The target is a response regulatory domain-containing protein from Campylobacterales.

Target sequence: MSTNAKWNVLYIVEDKSLLDSNTPIFDQMFHKVDKVLGTNEALKYIDSNQYDMVISDISVEPLEGIILLKEIKEKKPDQTIFALVTEQDSDKLYLIANLGIHAFELSPSDFDLALEQIANFDPYAQEEE

Starting binder: NREREREERKEEKLRLAYEMLEDLQRQAIEVYRRYGPRGRRLIKKIMPAIPLVQRGIRRIEAQ

Structure prediction before any mutation:
């Protein structure tokens, strides 16, 4: 039934230039978007707020990004998390999958499509057989 | 203070990274114990992640 995205999102990125350039599309696709630069800032927002989705760009610092996502999952096991990656190889994908996190490969031609798919995801859908 | 908070954050990152490393090592041992040589394909997926995490730990320790 819903015709409008109403998800509150935390967008985590390590690069201010990426944050600034991607802010318009995030604001367009989601209801409320808190945008944070860096892992320490992200934890403050996670500790103080509730989000329907966490979308984290780990392309700049992949391992520290994955560590952050592991910490978020420890704090909030039911939190829906999407990891945005620019290069996927078996070592990073295995770590992300091991945490139960959805991974999307970013390319300039696919970025808007990836966000659209995320915006259409229902973080509260029951997992029935 | 900020210095204390920075050091506590570093220690938490190291804890999480070492947990990731131990989990990978445990997975590799479990695959070997259960499947022996037949588990080689899965071990090939696990083993590359170990040096990635080890490099990350060294980078965090240097912070």
């Amino acid at each position: 039934m819903s015709t409008n995205a109403k998800w509150n999102v935390l967008y985590i990125v390590e690069d201010k230039s990426l944050l600034d350039s991607n802010t318009p599309i995030f604001d367009q696709m989601f209801h409320k978007v808190d945008k944070v630069l860096g892992t320490n800032e992200a934890l403050k927002y996670i500790d103080s707020n509730q989000y329907d989705m966490v979308i984290s760009d780990i392309s700049v610092e992949p391992l520290e990004g994955i560590i952050l996502l592991k910490e978020i999952k420890e704090k909030k096991p039911d939190q829906t998390i999407f990891a945005l990656v620019t290069e996927q190889d078996s070592d990073k994908l295995y770590l992300i999958a091991n945490l139960g996190i959805h991974a999307f490969e970013l390319s300039p031609s696919d970025f808007d499509l990836a966000l659209e798919q995320i915006a259409n995801f229902d973080p509260y859908a029951q997992e029935e057989e | 203070n900020r210095e204390r908070e920075r050091e506590e954050r570093k220690e938490e990152k190291l804890r999480l990274a070492y947990e990731m490393l131990e989990d990978l090592q445990r997975q590799a041992i479990e695959v070997y114990r259960r499947y022996g040589p037949r588990g080689r394909r899965l071990i090939k997926k696990i083993m590359p992640a170990i040096p990635l995490v080890q490099r990350g730990i060294r980078r965090i320790e240097a912070q």

All structures and effects described here are predictions from a structural model, plausible but untested by experiment.

The first trial is L24R, in the binder's first helix, where the leucine rests against the target's Y94 and L95. The prediction places it far below the starting design. The variant has no reliable bound position, probably because a charged side chain is a poor partner for this nonpolar patch. L24 stays.

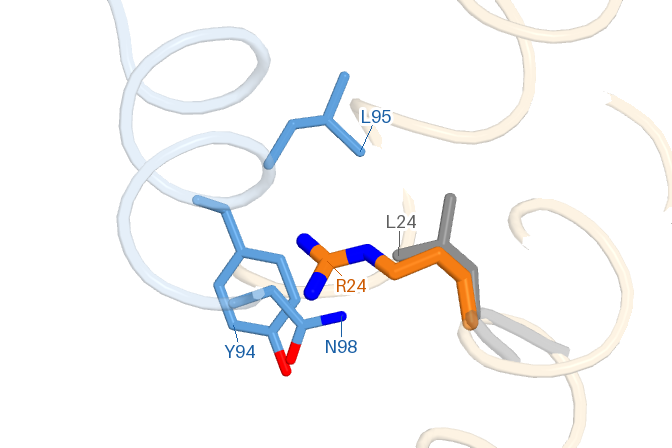
L24R laid onto the earlier design's pose, with the old side chain gray, the new one orange and target Y94, L95 and N98 blue. Here and below, any dashes link polar atoms that lie close in one sampled model; the description keeps to bonds found in a majority of the models.

Next, P48R/R59V changes two second-helix residues that only graze the target, at D91 and E61 respectively. For this variant, binding probably persists about unchanged, and it is not kept. R48 finds no steady partner and V59 meets target P62, while contacts gained and lost elsewhere may roughly cancel.

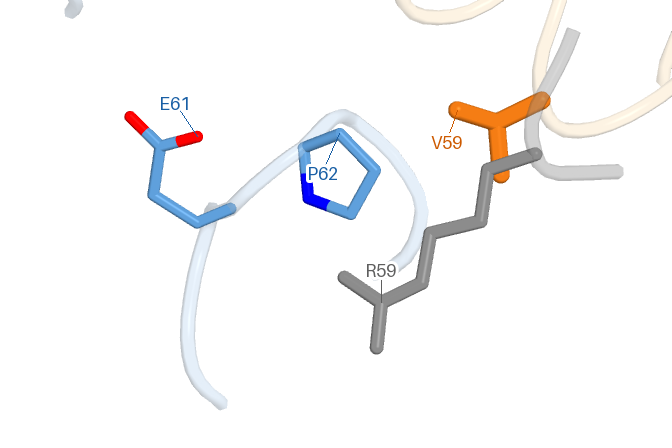
R59V with target E61 and P62.

Y32K replaces a first-helix tyrosine that has no lasting contact with the target. The predicted change in binding is an increase, making this the best design so far. The lysine has no steady partner either. Binder M20 now reaches target I66 and binder K45 reaches target Y94, but the contacts do not explain how position 32 brings this about.

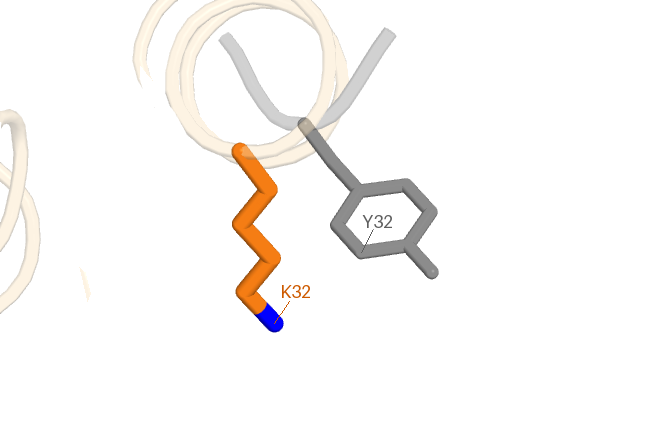
Y32K, with no target residue near enough to draw.

On that background, K13Y/E19S alters two first-helix residues: K13 pairs with target E64 and lies against I67, and E19 forms a salt bridge with target K70. Modelling puts the pair below the best design so far, and it is dropped. Y13 hydrogen-bonds to target T39 and touches E64 and I67, while S19 hardly reaches K70. Losing both salt bridges is the likely cost, though their shares cannot be separated.

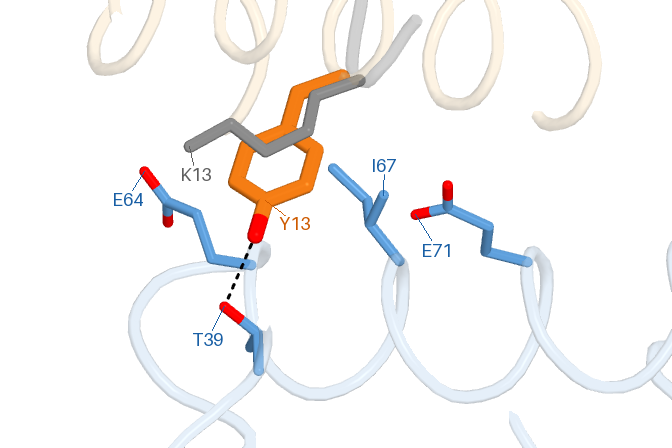
K13Y with target T39, E64, I67 and E71.

L24R is then tried with Y32K present, again replacing the leucine on target Y94 and L95. Binding probably deteriorates sharply, so the leucine remains. This time the arginine is modelled against Y94, L95 and N98. It can reach the patch, but partly burying a charge with no acidic partner presumably costs more than those contacts return.

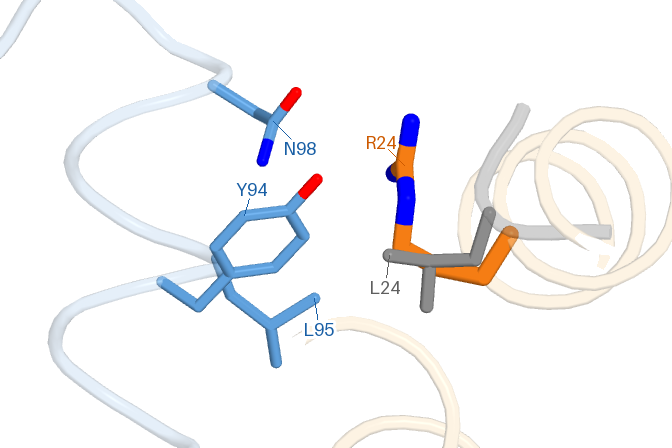
L24R with target Y94, L95 and N98.

K13R exchanges the lysine that bridges to target E64 and leans on I67. Essentially no change in binding is predicted, and K13 is retained. Arginine makes both of the same contacts, suggesting that either long, positive side chain serves here.

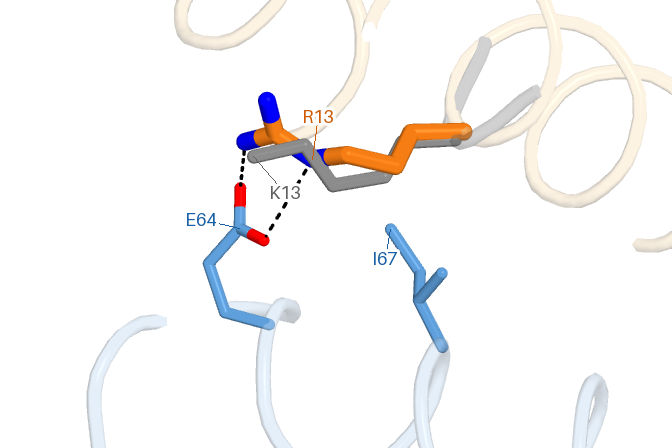
K13R with target E64 and I67.

K13Y/L52A replaces that same lysine together with a second-helix leucine lying against target K92 and L95. The calculation ranks it below the best design so far, which stands. Y13 again trades the E64 salt bridge for a hydrogen bond to target T39, and A52 merely brushes target D91. Both the missing charge and the reduced nonpolar surface could contribute.

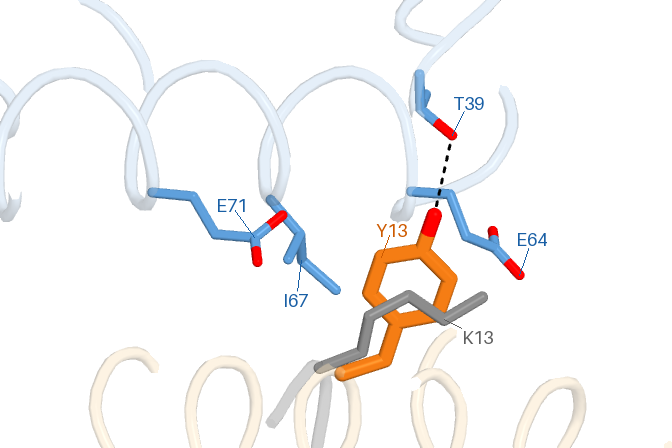
K13Y beside target T39, E64, I67 and E71.

In L16S/Q27R, both on the first helix, the original leucine sits among target I67, K70 and E71, and the glutamine hydrogen-bonds to target Y94 and N98. Binding probably weakens greatly, and neither substitution is kept. R27 preserves both hydrogen bonds, whereas S16 touches only I67. That points to the small, polar serine leaving the target helix poorly covered, although it is not tested alone.

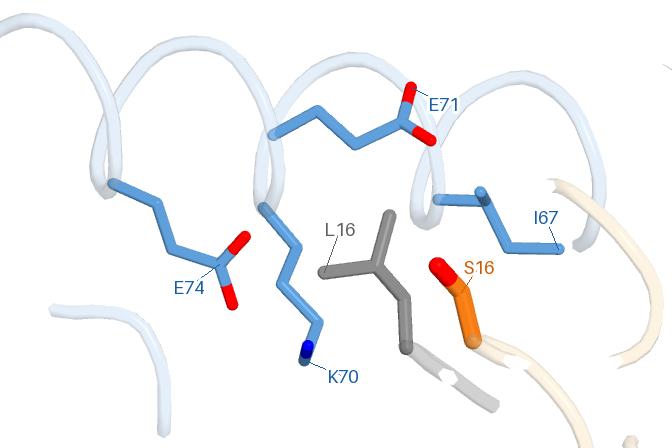
L16S with target I67, K70, E71 and E74.

R9F/R15N removes two first-helix arginines. R9 pairs with target E71, hydrogen-bonds to N40 and touches L43, while R15 pairs with target E74. The expected effect is a large decrease in binding, so both arginines stay. Neither replacement holds a steady contact, and the binder probably suffers from losing two positive charges opposite an acidic stretch.

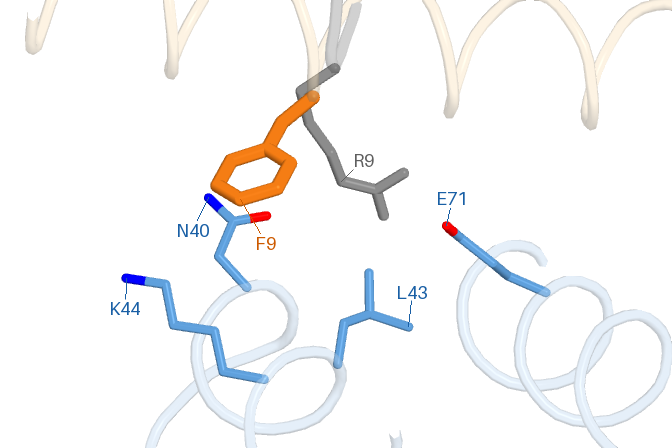
R9F with target N40, L43, K44 and E71.

L16F changes only the leucine on target I67, K70 and E71. Its predicted binding falls below that of the best design so far, and it is set aside. The ring contacts K70, E71 and E74 but not I67. Being nonpolar is apparently not enough here, and the branched leucine may simply fit better.

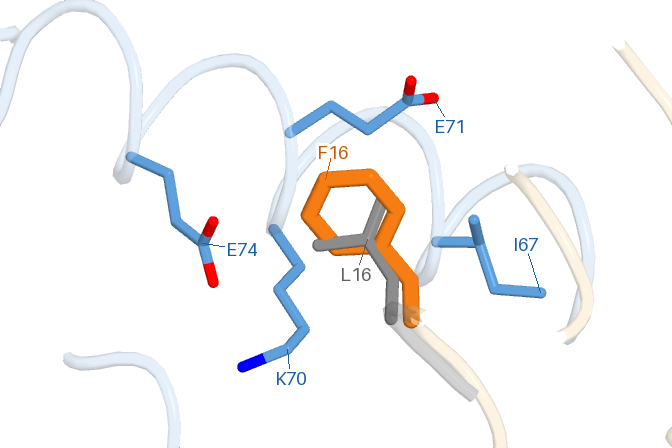
L16F with target I67, K70, E71 and E74.

K45Y replaces a second-helix lysine that lies against target Y94. For this variant, binding probably deteriorates, and it is not carried forward. The tyrosine only skims Y94, and binder M20 loses target I66. A flexible chain may settle along the target's ring more easily than a second, rigid ring can.

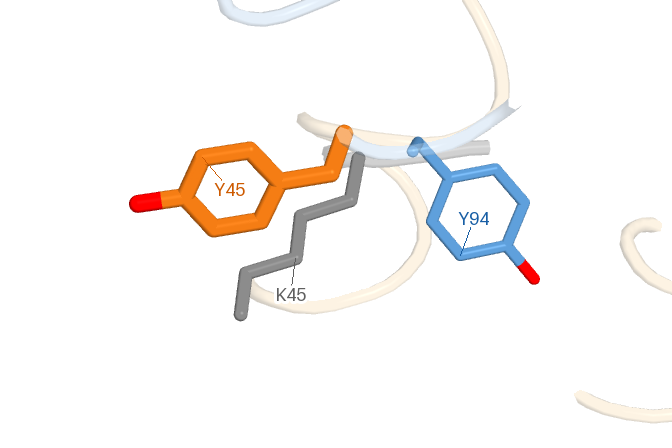
K45Y with target Y94.

L16M/M20S alters neighbouring turns of the first helix, where L16 covers target I67, K70 and E71, and M20 covers target I66, K70 and L95. The model places it far below the best design so far, and it is discarded. No dependable bound arrangement emerges. Serine probably cannot fill the space between two target helices as methionine does, but L16M may share the blame.

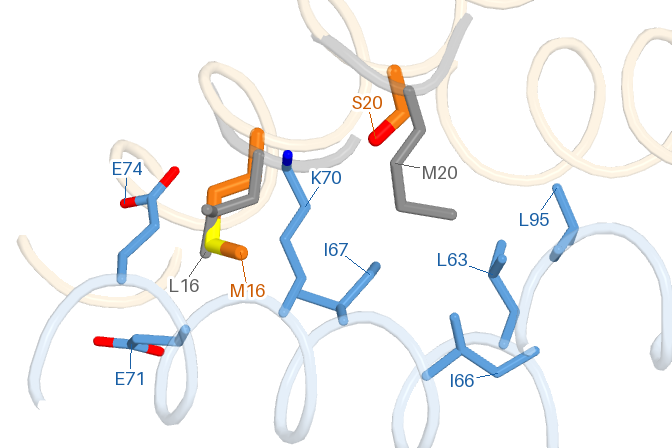
L16M/M20S laid onto the earlier design's pose, with target L63, I66, I67, K70, E71, E74 and L95.

K45R/L52F changes the lysine on target Y94 and the leucine on target K92 and L95. Binding probably improves, and both substitutions join Y32K in the best design so far. R45 stays on Y94, while F52 keeps the leucine's partners and adds target E61, L63 and I66. The larger ring appears to fill a mostly nonpolar hollow, an attractive explanation, though the trial cannot assign the gain to either substitution.

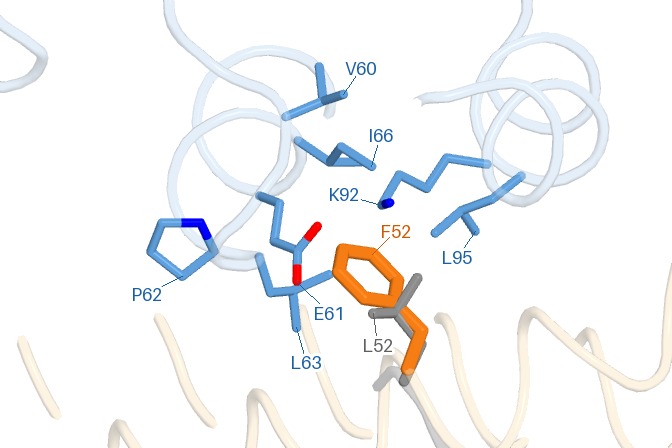
L52F with target V60, E61, P62, L63, I66, K92 and L95.

R15Y/Q27S replaces the arginine paired with target E74 and the glutamine hydrogen-bonded to target Y94 and N98. The computed change in binding is negligible, and the pair is not adopted. Y15 has no stable contact and S27 scarcely meets Y94. These polar interactions therefore seem dispensable, which hints that R9 and L16 mattered more in the earlier paired trials.

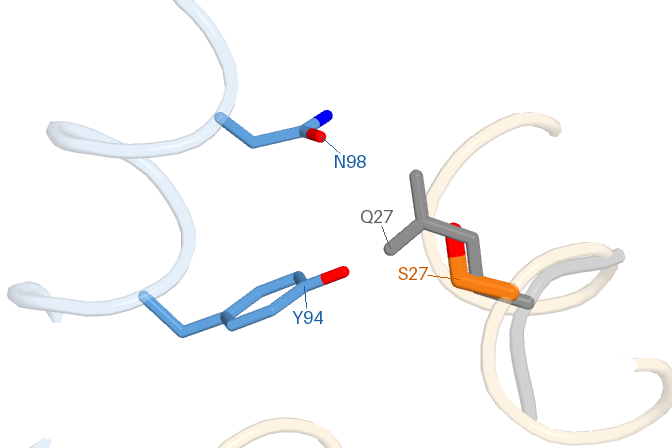
Q27S with target Y94 and N98.

A17L enlarges a first-helix alanine that just grazes target L63 and I67. The prediction puts it above the best design so far, and it is carried forward. L17 settles on I67, taking over that contact from binder L16. Binder K13 also regains a salt bridge to target E64 that was lost with K45R/L52F, and binder A49 forms a backbone hydrogen bond with target D91. Better nonpolar coverage may help seat both helices.

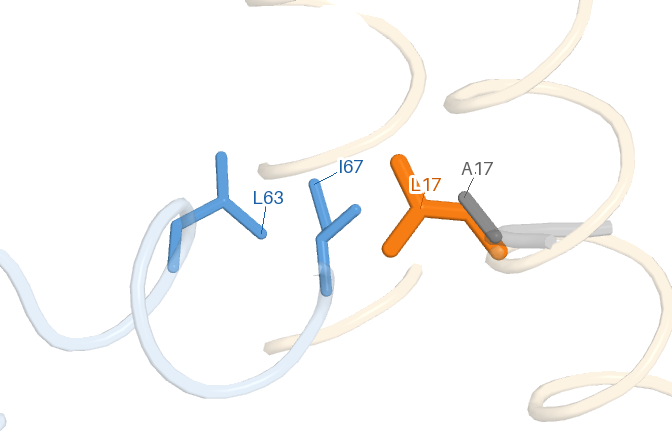
A17L with target L63 and I67.

R59I replaces a second-helix arginine that by now forms a salt bridge with target E61 and rests on L63. Binding probably deteriorates greatly, so R59 stays. I59 barely reaches target P62, and the backbone bond to D91 disappears, although binder R55 picks up E61. Valine was tolerated here alongside P48R, when R59 hardly touched the target, so the arginine's value seems to depend on the interface around it.

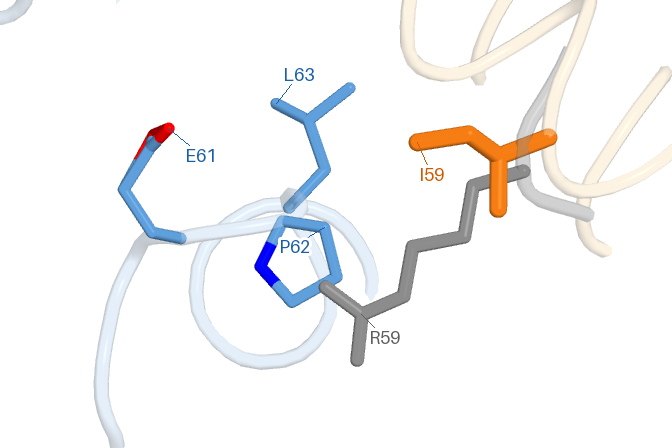
R59I with target E61, P62 and L63.

The best design overall is A17L/Y32K/K45R/L52F, which has a confidently modelled interface and is predicted to bind far better than the start.

Final binder: NREREREERKEEKLRLLYEMLEDLQRQAIEVKRRYGPRGRRLIKRIMPAIPFVQRGIRRIEAQ

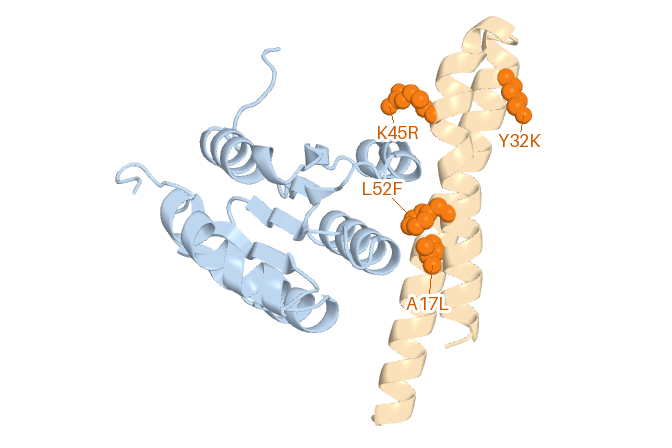
The final complex, with the target pale blue, the binder pale orange and side chains that differ from the start as orange spheres.

The predictions favor a binder with a nonpolar core spread over target L63, I66, I67, Y94 and L95. On the first helix, that means leucines at 17 and 24 and methionine at 20, with L16 alongside on target K70 and E71. On the second, they favor phenylalanine at 52 together with a long, flexible residue such as arginine at 45, against target Y94.

Around this core, they favor positive side chains facing the target's glutamates: R9 toward E71, lysine or arginine at 13 toward E64, and R59 toward E61. Lysine at 32 helps for no evident reason, while binder positions 15 and 27 appear tolerant. The things to avoid are arginine at 24, an aromatic ring at 16 or 45, and isoleucine at 59 once its salt bridge has formed. On the less certain evidence of paired substitutions, the predictions also argue against small residues at 16, 20 or 52 and against removing the charges at 9, 13 or 19.